Mutating a minibinder against a glyoxalase family protein from Erwiniaceae

The target, a glyoxalase family protein or possibly one domain of it: MLSYLYISARNVAASGLFYDAVLSPAGYLQVIAGDQIFFYPPTGGVTLCISRPWNGGEAVAGNGGMPAIQVQSRRCVNAIYTAGLRTGGSHAGRPGARARQNRIFYMAYLRDPAGNKIAFFCNTAPEGEGPV

The starting 79-residue minibinder: VNDDAPITEGQFDRIIDGLDNILDYLFDDKNKDPEDRRRTRRSLRRNLRRLTRYSRRNRLSSQQRRDLRRVQRLARLVQ

Here is the predicted structure of the unmutated complex.
């Protein structure tokens, strides 16, 4: 069971603003402890920690790393995408349906201020739309 | 973001863990960035309000009561 995930930041405050904006609609609560920021999900799940690289180097996006966060509805995915773009993030894929292994997900992709790619999605019904 | 939203039962214990991280940071007497300390103190106050509000609306377990009193006491010391 994964307990926590560290996400690198070039500027912790800037990344914190972005993640507060995109995670609050999913019910995460923010706790700031010095140069680290923790985001706690509303139920059991993975804590996200925003921090500078431990080696003191410049934060760079990991090749191929992309956490995917499930949210409740298409409306939530859309709101998150817009909020991320307004808080220092950049687009990496507009909200839309994506097929995965006989399932259709409603997904959006963003890059955070340090360039890390993050996905947000909700499940959809096999023949129709997921929760609004 | 308005911080008046109620927390969940599962989040109470997680926020206690977060406050322990805050208190560890604030009790460390190393030279630290004043802006980081200000943001951390603000986060401490915000999350203590969330726990206090939860405690007024919900019955706490014995462990949760001990944890809340502990973090409240330590928070007064770091003001």
């Amino acid at each position: 069971m994964l307990s926590y995930l560290y996400i690198s930041a070039r500027n912790v405050a800037a990344s914190g603003l972005f993640y507060d904006a995109v995670l609050s609609p999913a019910g995460y609560l923010q706790v700031i402890a010095g140069d680290q920021i923790f985001f706690y999900p509303p139920t059991g799940g993975v804590t996200l920690c925003i921090s500078r690289p431990w080696n003191g180097g410049e934060a760079v996006a990991g090749n191929g790393g992309m956490p995917a966060i499930q949210v409740q509805s298409r409306r939530c995915v859309n709101a998150i995408y817009t909020a991320g773009l307004r808080t220092g993030g950049s687009h990496a894929g507009r909200p839309g349906a994506r097929a995965r292994q006989n399932r259709i997900f409603y997904m959006a992709y963003l890059r955070d201020p340090a360039g890390n790619k993050i996905a947000f999605f909700c499940n959809t019904a096999p023949e129709g739309e997921g929760p609004v | 973001v308005n911080d008046d939203a109620p927390i969940t039962e599962g989040q109470f214990d997680r926020i206690i863990d977060g406050l322990d991280n805050i208190l560890d940071y604030l009790f460390d007497d190393k030279n630290k960035d004043p802006e980081d300390r200000r943001r951390t103190r603000r986060s401490l106050r915000r999350n203590l309000r969330r726990l206090t509000r939860y405690s007024r609306r919900n019955r706490l377990s014995s462990q949760q009561r001990r944890d809340l009193r502990r973090v409240q006491r330590l928070a007064r010391l770091v003001q």

The site centered on the target's strand residues L29 to A33, F38 and Y40, bordered by loops at G27, G34 and P41 to G45. The binder met it with an N-terminal loop and two helices: helix 1 lay across the hydrophobic side chains, while helix 2 hydrogen-bonded to the backbone of target Q30, I32 and G34. All structures and binding outcomes here came from computation, not measurement. Each round mutated the best design so far, called the baseline.

1. In terms of predicted binding, R14->D in helix 1 made the binder superior to the starting design, and it became the baseline. The arginine had rested against target Y40 and P41 and hydrogen-bonded to the G45 backbone; aspartate kept only Y40. Elsewhere, binder V1 picked up target D20 and S24, and binder R39 reached target A13. The local contacts, which shrank, did not explain the gain.

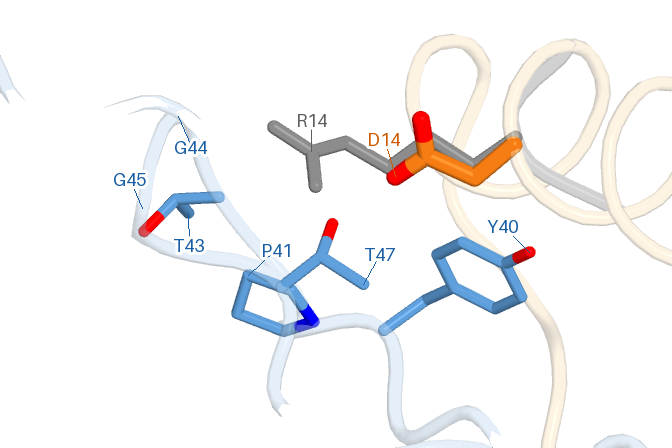
R14->D beside target Y40, P41 and G45, with the old side chain gray, the new one orange and target residues blue. Throughout, dashed lines are the polar contacts of just the one model drawn; the text follows the consensus of the predictions, so the two can differ.

2. Modeling suggested that, upon I22->V in helix 1, the binder gained affinity, and the mutation was carried forward. Isoleucine had spanned target V31, I32 and A33, whereas valine, a methylene smaller, met only A33. Binder T8 settled against target P42, and binder V1 left target D20. The smaller side chain may have let the helix sit more comfortably on the strand.

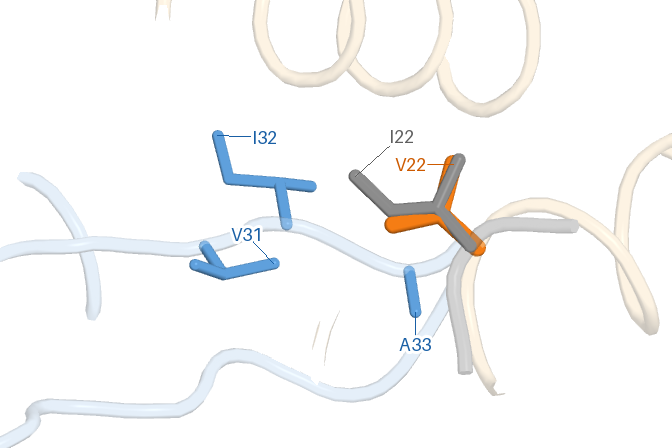
I22->V beside target V31, I32 and A33.

3. Versus the baseline, Q11->W in helix 1 with R50->Y in helix 2 was predicted to bind far worse, and the pair was dropped. Glutamine had hydrogen-bonded to the backbone of target G27, Y40 and P41 while lying against L29, P41 and P42; tryptophan kept only P42. Binder I7 and T8 also lost their hold on target L29 and P42. Tyrosine leaned on target L29, which the arginine had only grazed, and binder I15 gained target L29 and Y40. Losing the glutamine's bonds seemed the likelier cause, though the pair was not separated.

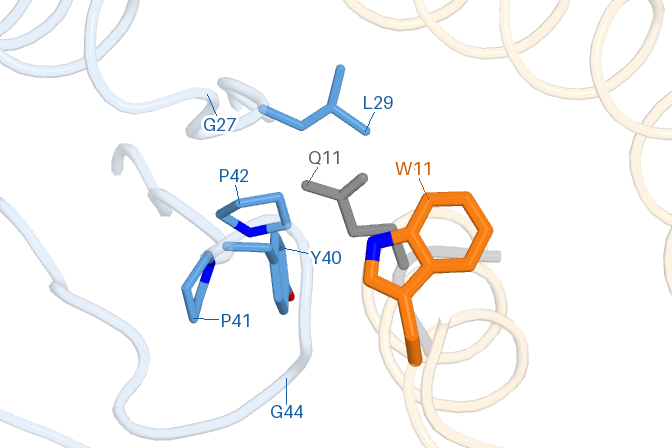
Q11->W among target G27, L29, Y40, P41 and P42.

4. For predicted binding, V1->Q at the N-terminus left the binder on par with the baseline, so valine stayed. Valine had touched target S24, while glutamine hydrogen-bonded to D20, S24 and the Y28 backbone. Bonds made by an exposed, probably mobile terminus may barely repay the cost of displacing water and ordering the chain.

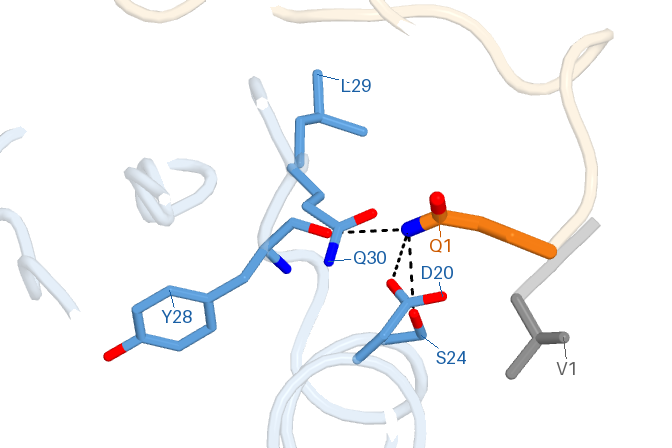
V1->Q near target D20, S24 and Y28.

5. Upon D14->A and G18->A, both in helix 1, the modeled binder lost affinity, and neither was kept. Position 14 still touched target Y40. At 18, the glycine's backbone hydrogen bond to Y40 gave way to nonpolar contact with target V31 and Y40. Binder I15 gained target L29, but binder N21 lost target F38. Even a methyl at 18 may have nudged the helix away, although the change at 14 could have contributed.

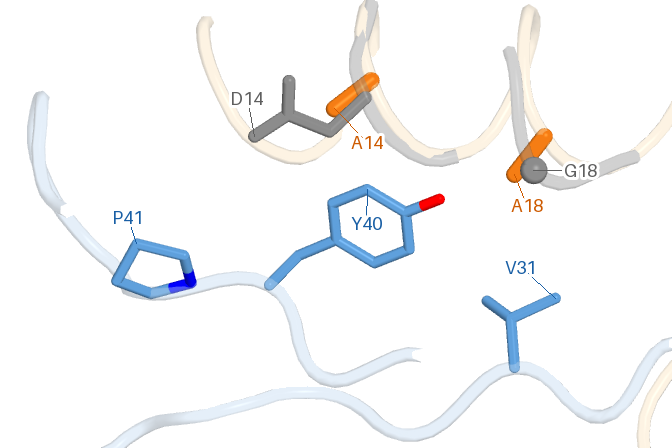
G18->A and D14->A near target V31, Y40 and P41.

6. Against the baseline, D14->E was predicted to bind worse and was discarded. Both acids lay against target Y40, and no other contact changed, so the contacts offered no explanation. Since the charge was the same, negative charge alone was evidently not what favored aspartate.

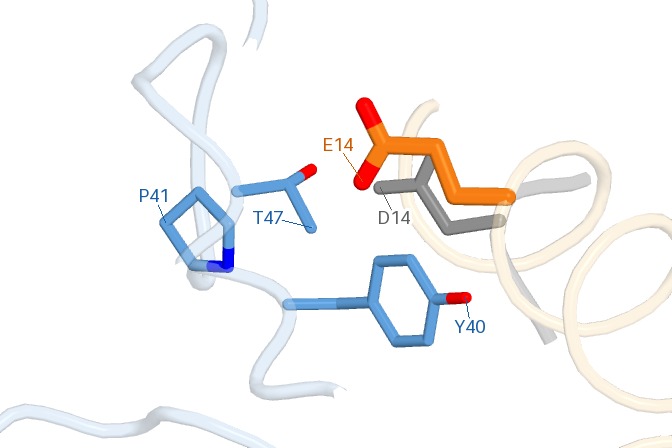
D14->E beside target Y40, P41 and T47.

7. In predicted binding, T40->P in helix 2 made the binder inferior to the baseline, so threonine stayed. It had hydrogen-bonded to the backbone of target G34, whereas proline only brushed I32 and G34, and binder D36 lost its contact with G34 too. Proline has neither a hydroxyl nor a backbone NH, so it probably both removed an anchor and distorted the helix.

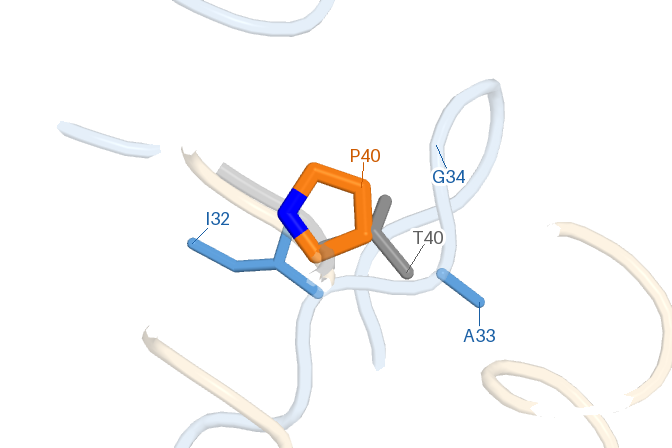
T40->P beside target I32, A33 and G34.

8. Modeling suggested that, upon V22->F in helix 1 and D36->R in helix 2, the binder lost a great deal of affinity, and both were rejected. Valine had sat on target A33 and aspartate on target G34, but the variant could not be placed reliably, so its contacts were unknown. An aromatic ring crowding a spot where valine had outdone isoleucine was plausible, but the arginine could not be ruled out.

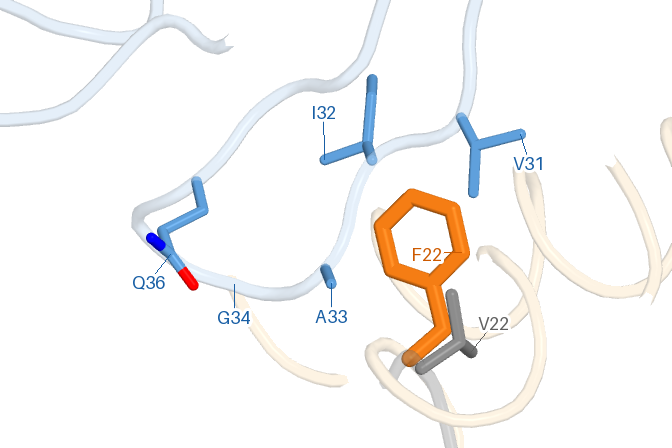
V22->F near target V31 to G34, with the variant laid onto the earlier design's pose.

9. Compared with the baseline, S43->F in helix 2 was predicted to bind far worse and was dropped. Serine had nestled against target I32 and hydrogen-bonded to its backbone; with phenylalanine, no dependable binding mode emerged. A hydroxyl reaches a strand's backbone only at close range, so the ring probably found no room, and it could not replace the bond.

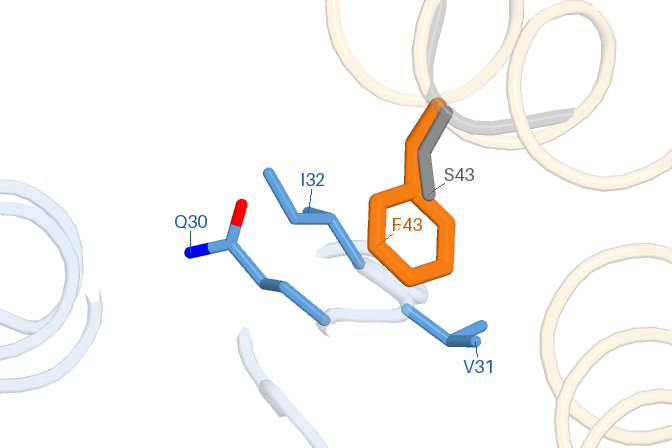
S43->F near target Q30, V31 and I32, with the variant laid onto the earlier design's pose.

10. As for predicted binding, G18->D made the binder far inferior to the baseline, and glycine stayed. In place of the glycine's backbone bond to target Y40, aspartate made its own hydrogen bond to Y40 and pressed against V31, F38 and Y40. As in round 5, binder I15 gained target L29 while binder N21 lost target F38. That recurrence suggested that a side chain at 18 shifted the helix, here with the added cost of burying a charge among hydrophobic residues.

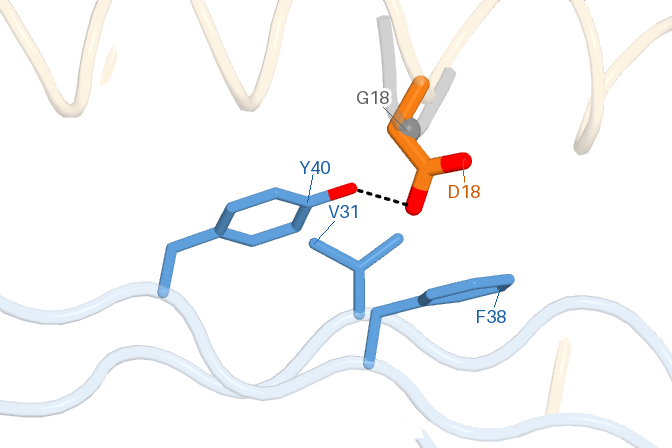
G18->D among target V31, F38 and Y40.

11. Upon D36->L, the modeled binder retained its affinity, and the baseline stood. Leucine lay against target G34 as aspartate had, though binder R39 slipped off target I32. The acid thus seemed dispensable, and a target glycine offered leucine little hydrophobic surface to bury.

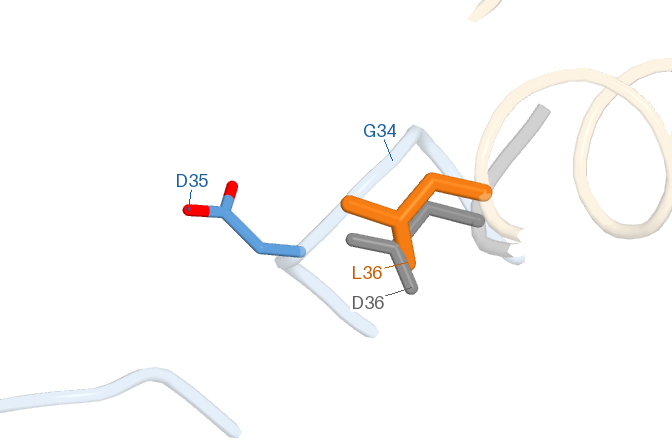
D36->L beside target G34 and D35.

12. Versus the baseline, Y25->L in helix 1 with R50->P in helix 2 was expected to bind far worse, and neither was kept. Tyrosine had covered target A33 and G34, and arginine had skimmed target L29 and Q30; the variant's placement was too uncertain to read. Losing a flat ring over small residues could have hurt, as could a proline within a helix, and the round did not distinguish them.

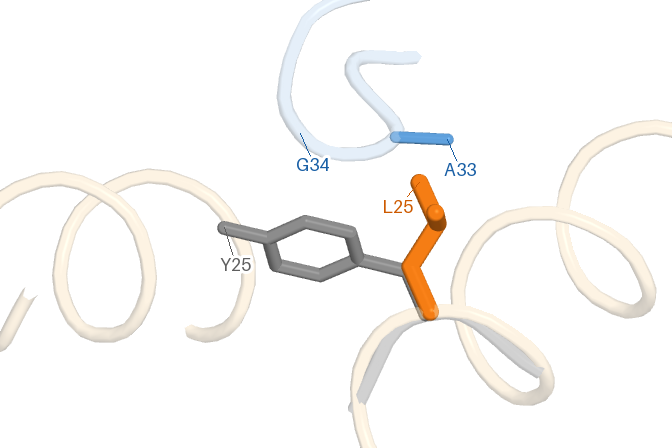
Y25->L near target A33 and G34, with the variant laid onto the earlier design's pose.

13. In terms of predicted binding, D14->Q with N21->M, both in helix 1, put the binder level with the baseline, which was retained. Position 14 still met target Y40, and position 21 still met target F38. Methionine generally suits an aromatic partner better than asparagine does, so a gain there might have offset a loss at 14, but both mutations could equally have been neutral.

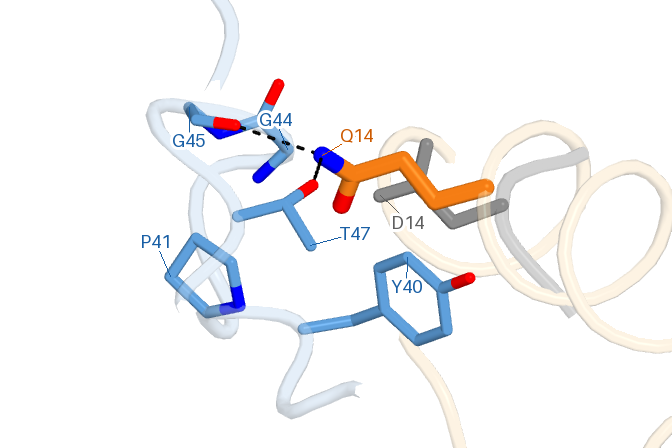
D14->Q beside target Y40, P41 and G45.

14. Modeling suggested that, upon Q11->E, the binder lost affinity, so glutamine stayed. Glutamate still touched target L29 and P42 but made none of the backbone bonds to G27, Y40 and P41. As in round 3, binder I7 and T8 let go of target L29 and P42, while binder I15 gained L29. Glutamate has nearly the same shape but cannot donate to backbone carbonyls, which pointed to the amide NH2 as the important feature.

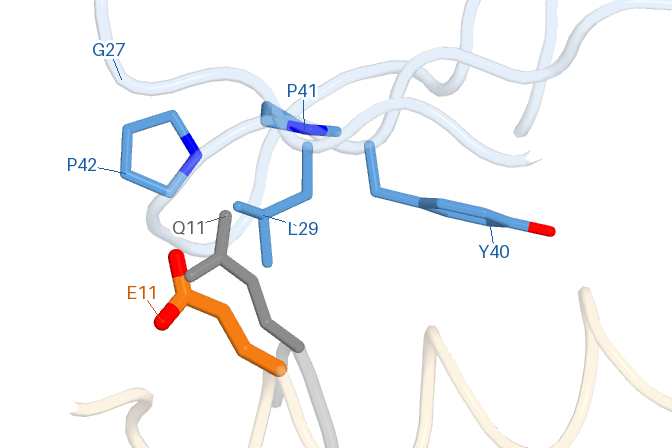
Q11->E among target G27, L29, Y40, P41 and P42.

15. Relative to the baseline, G10->A with N21->M, both in helix 1, was predicted to bind better, and the pair became the new baseline. Glycine had made no consistent contact, while alanine lightly touched target P42, T43 and G44. Methionine took over the asparagine's contact with target F38, and binder Q11 lost its bond to the target P41 backbone. Alanine may have steadied the helix and methionine better matched the ring, but neither was tested alone.

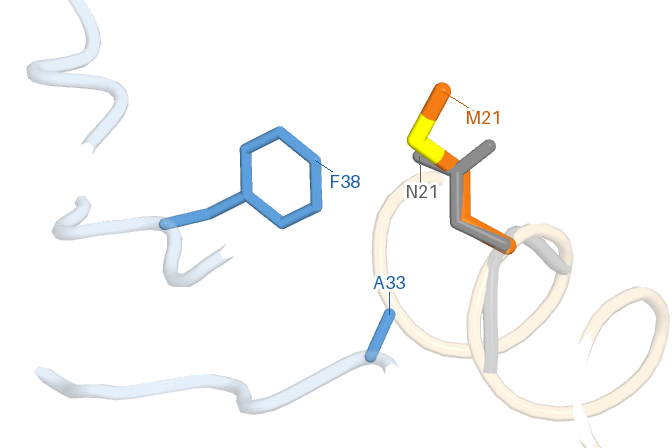
N21->M beside target A33 and F38.

16. For predicted binding, I15->L in helix 1 left the binder on par with the new baseline and was not adopted. Isoleucine had only glanced off target L29, V31 and Y40; leucine sat firmly against L29, and binder Q11 regained its bond to the target P41 backbone. Either aliphatic isomer apparently served this hydrophobic patch.

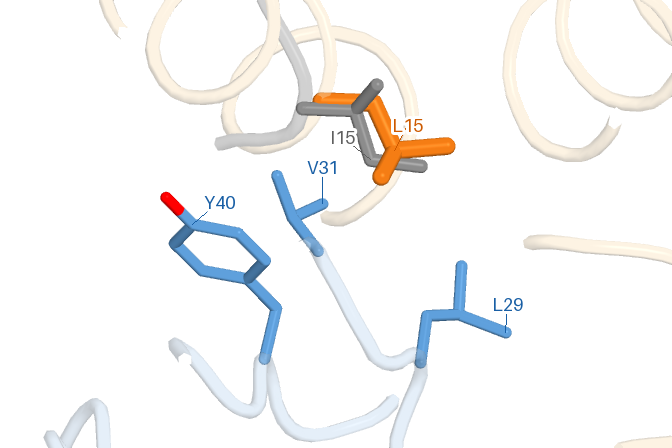
I15->L near target L29, V31 and Y40.

17. Upon M21->F, the modeled binder retained its affinity, and methionine stayed. Both side chains lay against target F38, with no changes elsewhere. The position appeared to have room for a ring, but pairing two aromatics brought no evident advantage.

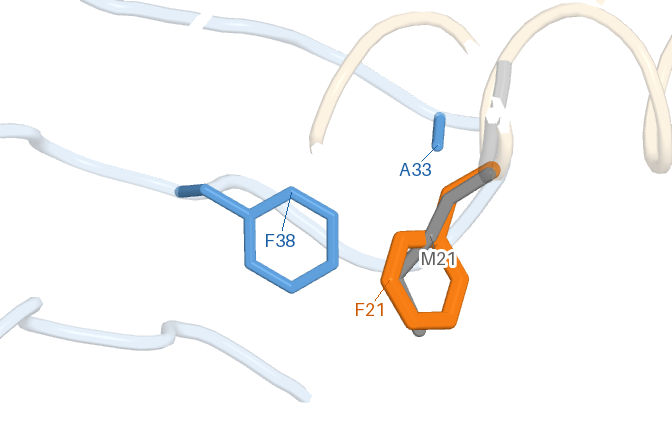
M21->F beside target A33 and F38.

The best design came from round 15 and carried G10->A, R14->D, N21->M and I22->V. It was predicted to bind far better than the starting design, with a confidently modeled interface.

Its sequence: VNDDAPITEAQFDDIIDGLDMVLDYLFDDKNKDPEDRRRTRRSLRRNLRRLTRYSRRNRLSSQQRRDLRRVQRLARLVQ

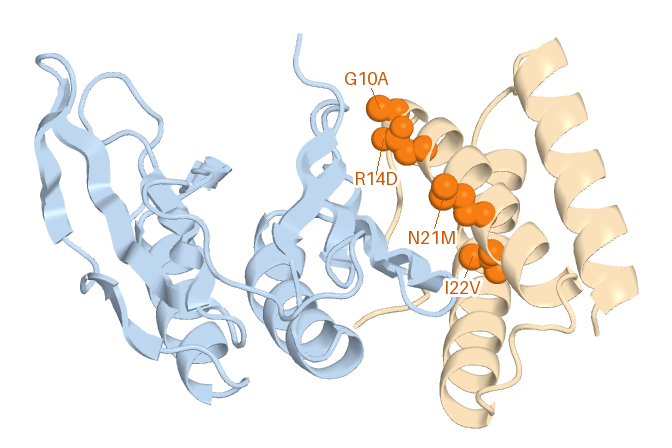
The whole final complex, with the target pale blue, the binder pale orange and the side chains that differ from the start as orange spheres.

Overall, the predictions favored a binder that lay close to the target's strands and hydrogen-bonded to exposed backbone. On helix 1, that meant glutamine at 11 for the backbone of target G27 and Y40, glycine at 18 against target Y40, and a compact valine at 22 on target A33. On helix 2, it meant the small hydroxyl residues T40 and S43, bonded to target G34 and I32. Binder I7, T8, Y25, R39, N47 and R50 completed the interface, though none was mutated alone.

Aspartate was preferred to arginine or glutamate at binder position 14, for reasons the contacts left open. Alanine at 10 and methionine at 21 helped as a pair, and phenylalanine served equally at 21 against target F38. Positions 1, 15 and 36 tolerated substitution without benefit. The predictions argued against replacing the amide at 11, adding a side chain at 18 (especially an acid), putting bulk at 43 and probably 22, and placing proline in helix 2. Extra contacts alone were a poor guide; close fit and satisfied backbone groups appeared to matter more.